# Mutating a helical minibinder against an Altibacter DUF4136 protein

How do you grip a surface made mostly of loops? This site on the DUF4136 domain-containing protein from Altibacter presents serines, asparagines and exposed backbone, mixed with tyrosines, methionines and basic side chains. Its polar groups already hydrogen-bond to water, so a binder that covers them has to make up for the water it displaces.

Target sequence: MRGTIVMMLLLFSIANTGCASFKTSIVYTYTDMNNNTYHISGNKVRFDPVTASESSSGYYSGGTPFACILSEKSFLQIASLAESLLDASETHRTKRAMRTAILSSTENGSRRSVILAPSEARETLETLLASLRPD

Starting minibinder, 86 residues: NSDDEEEEIAKILKKIMLEIGEMLVQILNKNPKVKNDPRMQELHQLQNQFENMDPDDTEDYYEDLQEYLDELFELAKKILESAAKQ

Predicted complex (target, then binder):
């Protein structure tokens, strides 16, 4: 009896986590206003910065590439911010203007991509992503 | 057609302003007191952000061109003023 109740509570917890975990198959790509790009896939993030040779001036570099493992909490925070930004059409632009970023999601081969104007939510996402960088 | 001409003008203006920025950086880099000024990195970031902008024939685009130019010269002015005091 007691083992059955614990099993059902675990299954209920798994079902609720399963709804959140359904989004772990989703991939996000965030490109900041300098074209430095984060790839977020399940429990992993990879950072691909612009190199000086890629910039037209030859002087700009976005830093050092890195990759790290995300906790489930960190991924859910990133995903929550990303989905909010994808849905907030008032923050979207039709062309790449100054200080805009690009956010995309890919889920089951279906891709959404938006150009983001500056916003508090965008800054929050960037701060969270930047906190993952090693010194 | 006039829409194609306006878009081409926007592309030419972007190219000219990128070239002005590159020339300004070359002038600044001739001054050895400038080399370690942290505003040089801000200037490089600004140029990179401007490079990433799509040319457009809208009023918003021309406002962004004005803002870029204003910020570029304000940074350069501050860098040169700081270098002159060293």
């Amino acid at each position: 009896m007691r083992g059955t109740i614990v099993m059902m509570l675990l299954l209920f917890s798994i079902a609720n986590t399963g709804c959140a975990s359904f989004k772990t198959s989703i991939v996000y790509t965030y490109t900041d206003m300098n074209n430095n790009t984060y790839h977020i896939s399940g429990n992993k993030v990879r950072f691909d910065p612009v190199t000086a040779s890629e910039s037209s001036s030859g002087y700009y570099s976005g830093g050092t590439p890195f990759a790290c493992i995300l906790s489930e909490k960190s991924f859910l925070q990133i995903a929550s911010l990303a989905e909010s930004l994808l849905d907030a059409s008032e923050t979207h632009r039709t062309k790449r203007a100054m200080r805009t970023a690009i956010l995309s999601s890919t889920e089951n081969g279906s891709r959404r991509s938006v150009i983001l104007a500056p916003s508090e939510a965008r800054e929050t996402l960037e701060t969270l992503l930047a906190s993952l960088r090693p010194d | 057609n006039s829409d194609d001409e306006e878009e081409e003008i926007a592309k030419i203006l972007k190219k000219i302003m990128l070239e002005i920025g590159e020339m300004l950086v070359q002038i600044l880099n001739k001054n050895p007191k400038v080399k370690n000024d942290p505003r040089m990195q801000e200037l490089h970031q600004l140029q990179n952000q401007f490079e990433n902008m799509d040319p457009d024939d809208t009023e918003d685009y021309y406002e962004d061109l004005q803002e870029y130019l204003d910020e570029l010269f304000e940074l350069a002015k501050k860098i040169l003023e700081s270098a002159a005091k060293q």

Every structure here, and every gain, loss or tie, is a computational estimate rather than a measurement.

In the starting model, binder helix 2 runs past target M33 to N35 and the loop carrying S56, Y59 and Y60, which helix 1 also touches. The binder loop after helix 2 meets target K95 to M98, and helix 3 reaches target M98 and R99. Each variant is built on the best design so far, called the reference, and mutations are always in the binder.

## Variant 1: H44E and E51Q

Together, the H44E and E51Q substitutions are predicted to enhance affinity for the target. Both sit in helix 2, and both keep their partners. E44 rests against target Y59 as the histidine does, while Q51 retains the glutamate's hydrogen bonds to the side chain and backbone of target S56.

The new contacts appear on helix 1, where binder E22 hydrogen-bonds to target S56 and binder V25 meets target S57. An amide can donate as well as accept hydrogen bonds, which may suit this serine-rich loop, but neither mutation can be credited alone. Both go into the reference.

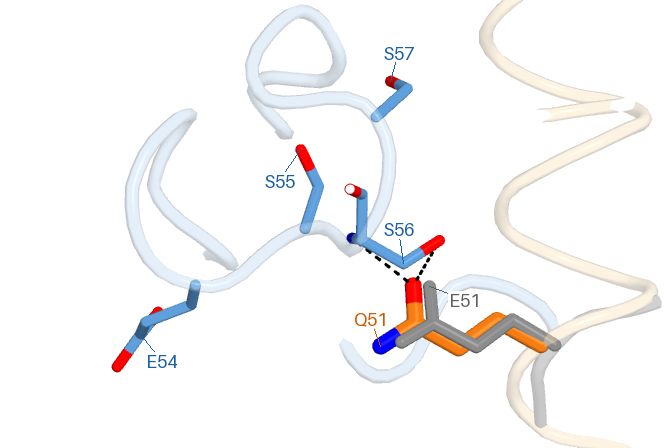
E51Q beside target E54, S55, S56 and S57, with the old side chain in gray, the new one in orange and target residues in blue. In every panel, a dashed line is a polar contact in that particular model; only those that persist from model to model count as bonds in the text.

## Variant 2: N52H

Against the reference, N52H is predicted to make a better binder. At the end of helix 2, the asparagine hydrogen-bonds to target N35 and the backbone of target M33. Histidine gives up the M33 bond but stays bonded to and pressed against N35, and nearby binder D54 gains contact with target K95. The broader polar ring may fill this spot better and help seat the following loop. N52H is carried forward.

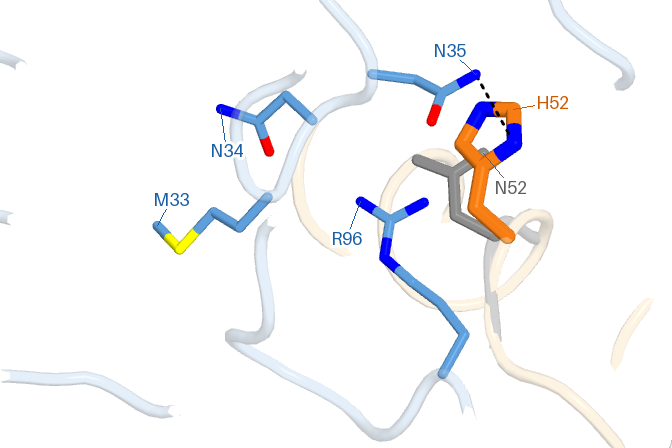
N52H with target M33, N34, N35 and R96.

## Variant 3: N48F

Carrying N48F, the binder is expected to attach far less firmly. N48, in helix 2, hydrogen-bonds to the backbone of target N34 while lying against target Y60, so it bridges separate loops. The mutant yields no reliable model of the complex, leaving no new contacts to inspect. Plausibly, phenylalanine is too bulky here and strands a backbone group without a partner. The reference keeps N48.

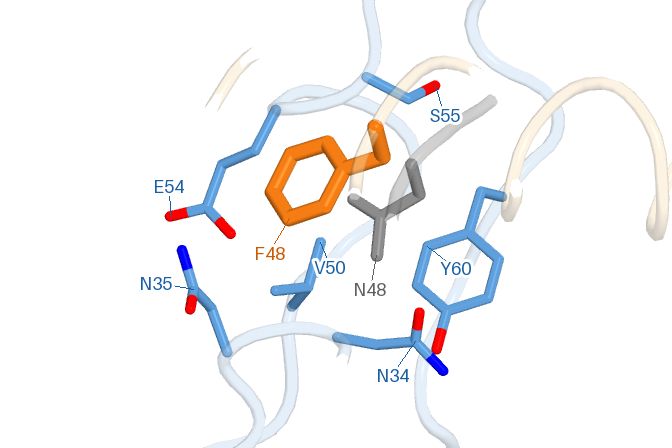
N48F among target N34, N35, V50, E54, S55 and Y60.

## Variant 4: N29H

The N29H substitution is computed to be about neutral for affinity. Either side chain at this helix 1 position leans on target Y59. The contact seems to ask only for some surface beside the tyrosine ring, which an amide and an imidazole can both supply. N29 stays.

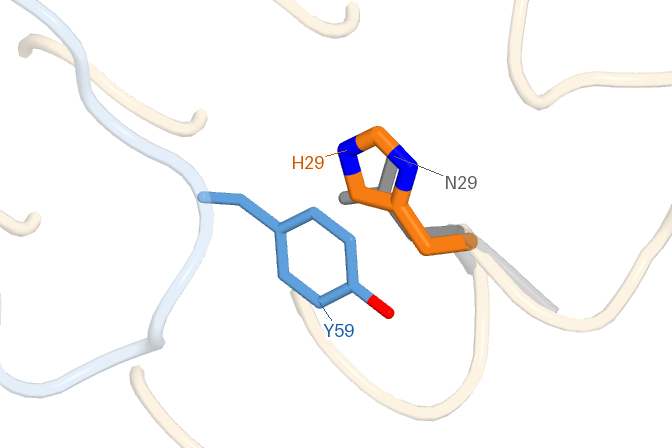
N29H next to target Y59.

## Variant 5: Q26R

Compared with the reference, Q26R leaves predicted binding essentially unchanged. Q26, in helix 1, hydrogen-bonds to the backbone of target S57 and touches target Y59. Arginine does the same, lies along S57 and also bonds to the backbone of target S56. The cost of ordering and desolvating a long, charged side chain may cancel those additions. The mutation is not kept.

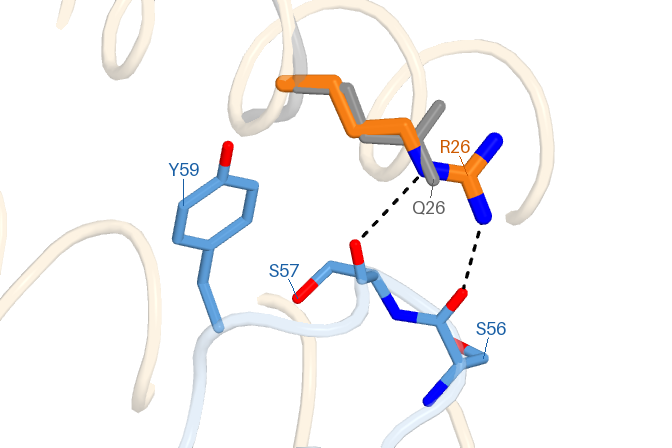
Q26R with target S56, S57 and Y59.

## Variant 6: E22Y

With E22Y, the binder is predicted to hold the target less firmly. The helix 1 glutamate hydrogen-bonds to target S56 and sits against both S56 and S57, whereas tyrosine keeps only the S57 contact. A carboxylate is a good acceptor for a serine hydroxyl, and the rigid ring probably cannot bring its own hydroxyl to the same place. The reference is unchanged.

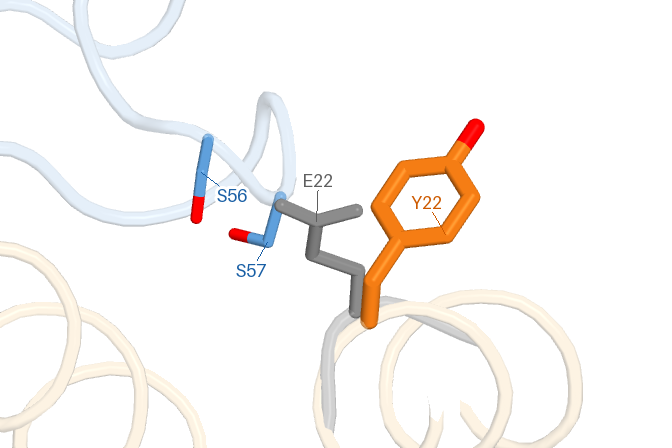
E22Y beside target S56 and S57.

## Variant 7: Q26N

The Q26N substitution has little effect on modelled affinity. Although a methylene shorter, asparagine preserves the hydrogen bond to the backbone of target S57 and the contact with target Y59. Taken with the arginine result, this suggests that position 26 accepts hydrogen-bond donors of quite different lengths. Q26 remains.

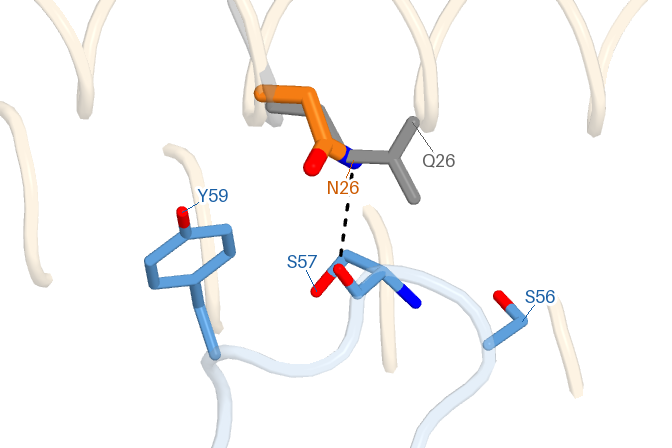
Q26N alongside target S56, S57 and Y59.

## Variant 8: V25T

Against the reference, V25T is predicted to give a far poorer binder. Threonine has nearly the shape of valine and still touches target S57 and Y59 from helix 1. Its neighbours, however, lose their hold: binder E22 no longer hydrogen-bonds to target S56, and binder Q26 parts from both the S57 backbone and Y59. A new bond from binder Q51 to the backbone of target E54 does not compensate.

A likely reading is that swapping a methyl for a hydroxyl puts a polar group where the tyrosine ring favors a nonpolar one, unsettling this stretch of helix. V25 is retained.

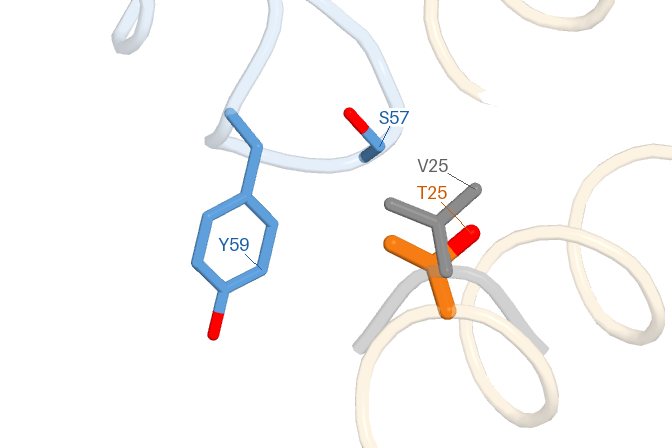
V25T with target S57 and Y59.

## Variant 9: M53F

Carrying M53F, the binder is expected to attach less firmly. Both side chains contact target A97 and M98 from the loop after helix 2, but with phenylalanine, adjacent binder D54 loses its side-chain hydrogen bond to the backbone of target R96. Flexible methionine may mould itself to this surface, whereas a rigid ring nudges the loop out of place. M53 stays.

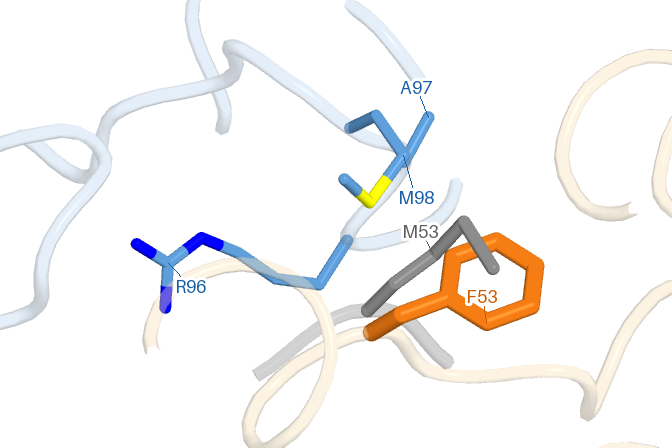
M53F near target R96, A97 and M98.

## Variant 10: H52S

The H52S substitution sharply reduces predicted affinity. Serine still hydrogen-bonds to target N35 but lacks the ring's close fit against it. Contacts also disappear between binder D54 and target K95, and between binder E44 and target Y60. Since serine, asparagine and histidine all bond to N35, what separates them is probably how well they fill the space. The reference keeps H52.

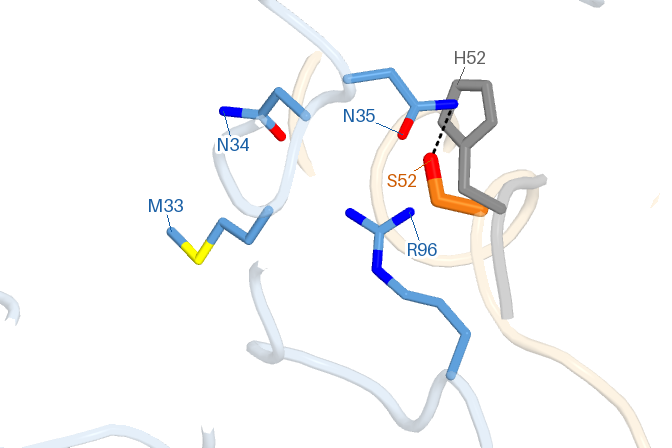
H52S with target M33, N34, N35 and R96.

## Variant 11: Q45W and N48I

Relative to the reference, Q45W with N48I is predicted to make a poorer binder. In helix 2, W45 touches target N34 and Y60 just as the glutamine does. I48 nestles against target N34, S55 and Y60 but cannot make the asparagine's hydrogen bond to the N34 backbone. Binder Q51 picks up contact with target S55 and a bond to the backbone of target E54.

Losing the N34 bond would fit the N48F result, although the tryptophan may also contribute. Neither mutation is kept.

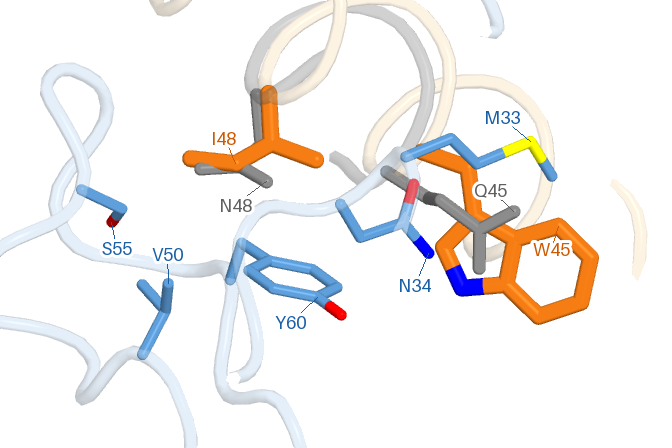
N48I and Q45W among target M33, N34, V50, S55 and Y60.

## Variant 12: D64F

With D64F, the binder is modelled as attaching much less firmly. The helix 3 aspartate touches target M98. Phenylalanine meets target A97 instead, and binder D54 loses contact with target K95. These modest shifts do not explain so large a drop. The ring might crowd the binder's own loop, or removing a negative charge near a basic stretch of the target might be costly. D64 remains.

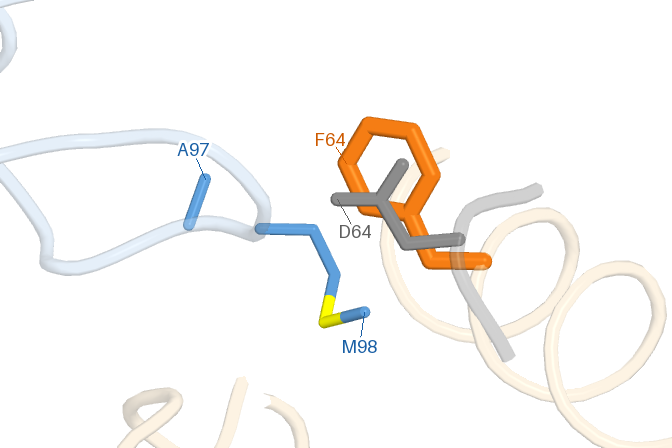
D64F beside target A97 and M98.

## Variant 13: D54N

The D54N substitution is predicted to reduce affinity. In the binder loop, D54 touches target K95 and R96, and hydrogen-bonds to the R96 backbone through both its main chain and its side chain. Asparagine stays against R96 and keeps the main-chain bond, but loses the side-chain bond and the K95 contact. With size almost constant, the carboxylate looks important, as a stronger acceptor and as a negative charge beside basic residues. D54 is retained.

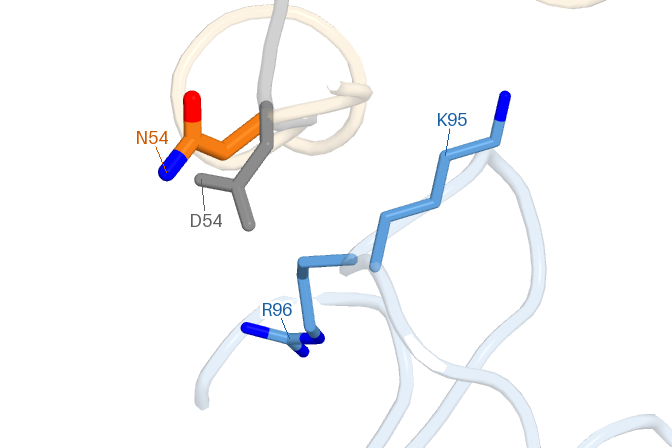
D54N with target K95 and R96.

## Variant 14: E44R

Against the reference, E44R is expected to leave binding about where it is. Both side chains lie against target Y59 and Y60 from helix 2. Tolerance of a charge reversal suggests that the tyrosines mainly use the aliphatic stem, with the charged tip perhaps facing solvent. E44 stays.

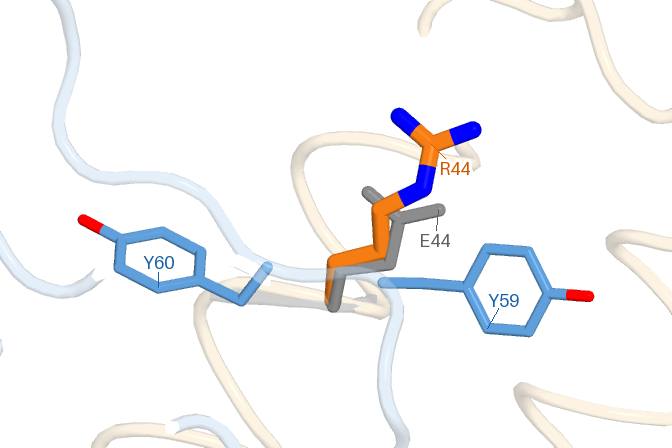
E44R next to target Y59 and Y60.

## Variant 15: E22D

Carrying E22D, the binder is predicted to attach more firmly. Aspartate keeps the hydrogen bond to target S56 and the contacts with S56 and S57, and adds a bond to the S57 backbone. Elsewhere, binder Q51 gains contact with target S55, while binder Q47 loses a hydrogen bond to target S56 and binder D64 leaves target M98.

Unlike tyrosine, aspartate preserves the carboxylate, and its shorter tether may present that group to the loop with less flexibility to lose. E22D joins the reference.

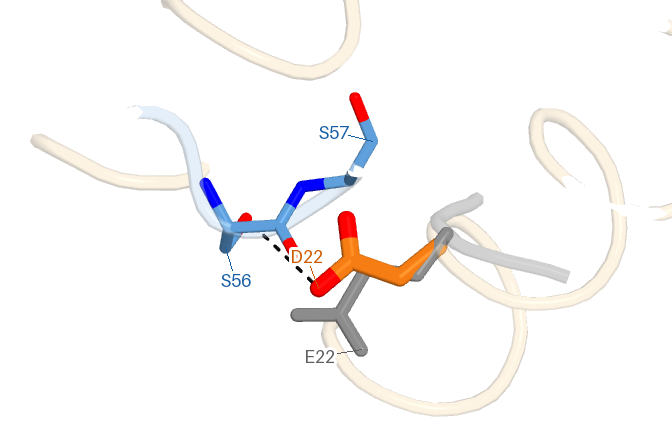
E22D beside target S56 and S57.

## Variant 16: Q26R with D22 in place

On the updated reference, Q26R is again about neutral for predicted affinity. As before, arginine retains the glutamine's interactions with the target S57 backbone and Y59, and adds a bond to the S56 backbone and closer contact with S57. Shortening the acid one helical turn away does not appear to make these additions pay. Q26 is kept.

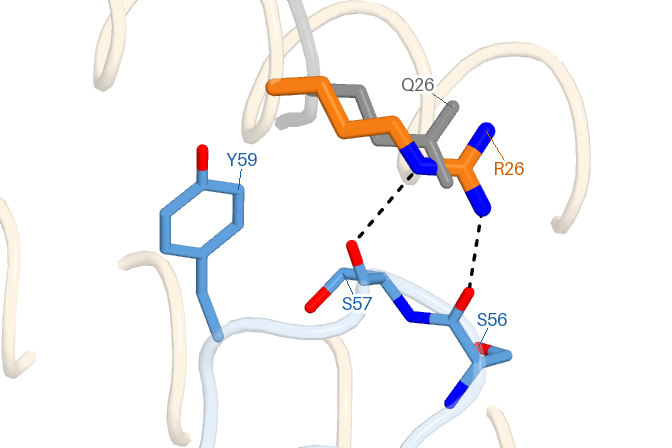
Q26R near target S56, S57 and Y59.

## Variant 17: D54E

Compared with the reference, D54E is predicted to give a roughly equivalent binder. Glutamate reproduces the aspartate's contacts with target K95 and R96, including the hydrogen bonds to the R96 backbone, and binder D64 regains contact with target M98. Set beside D54N, this suggests that charge matters more than length at this loop position. The reference retains D54.

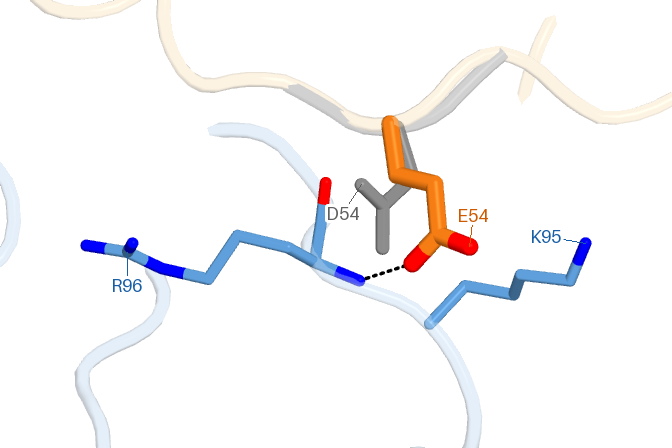
D54E with target K95 and R96.

## Variant 18: N48F with D22 in place

With N48F on this reference, the binder is once more expected to attach far less firmly. No trustworthy bound arrangement emerges once the asparagine linking the target N34 backbone and Y60 is replaced. The gain on helix 1 apparently cannot offset a large nonpolar ring at position 48, and the mutation is dropped.

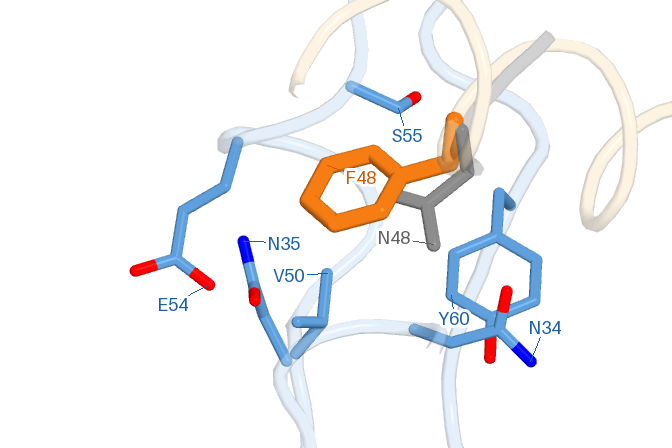
N48F with target N34, N35, V50, E54, S55 and Y60.

## Variant 19: M17K and D54E

Together, the M17K and D54E substitutions greatly reduce predicted affinity. In the reference, M17 in helix 1 makes no consistent contact with the target, while D54 engages target K95 and R96. The double mutant cannot be placed on the target with any certainty.

Because D54E alone is about neutral on the same reference, suspicion falls on M17K or on the combination. Lysine might disturb the packing of the binder's own helices, but the interface contacts cannot show that. Neither mutation is carried forward.

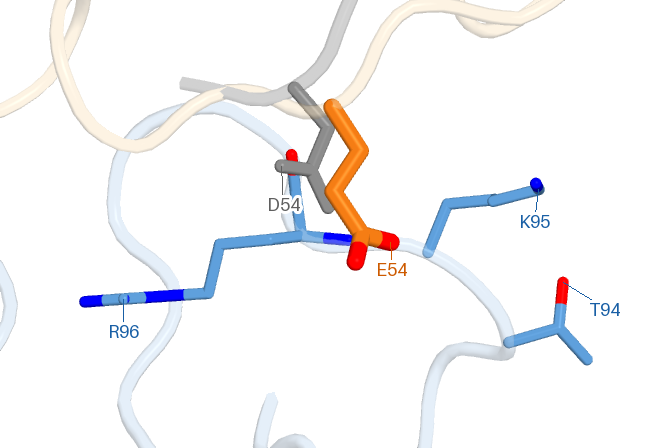
D54E near target T94, K95 and R96.

## The resulting design

The best design overall is variant 15, which carries E22D, H44E, E51Q and N52H. It is predicted to bind far better than the starting design, and its interface is modelled with confidence.

Final sequence: NSDDEEEEIAKILKKIMLEIGDMLVQILNKNPKVKNDPRMQELEQLQNQFQHMDPDDTEDYYEDLQEYLDELFELAKKILESAAKQ

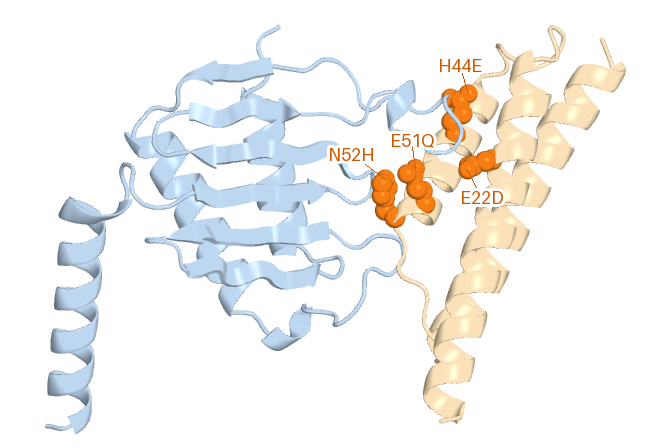
The whole final complex, with the target in pale blue, the binder in pale orange and side chains that differ from the start as orange spheres.

## What this target wants from a binder

Along the target loop from S55 to Y60, the predictions favor compact polar groups next to a nonpolar contact. That means a short carboxylate at binder position 22 for target S56 and S57, and valine at 25 against target S57 and Y59. Binder Q51 also hydrogen-bonds to this loop, though its predicted benefit is seen only together with H44E. Binder positions 26, 29 and 44 tolerate the polar or charged alternatives tried.

At target N34 and N35, the models prefer asparagine at binder position 48 to satisfy the backbone, and histidine at 52 to combine a hydrogen bond with bulk. Along target K95 to M98, they favor flexible methionine at binder position 53 and either acid at 54. Binder Q49 bonds to target N34 and binder D56 forms a salt bridge with target K95, but neither is tested by mutation.

The predictions argue against large aromatics at binder positions 22, 48, 53 and 64, a hydroxyl at 25, a very small residue at 52 and a neutral amide at 54. They also suggest caution about putting a charge in place of binder M17, even though it has no steady partner on the target.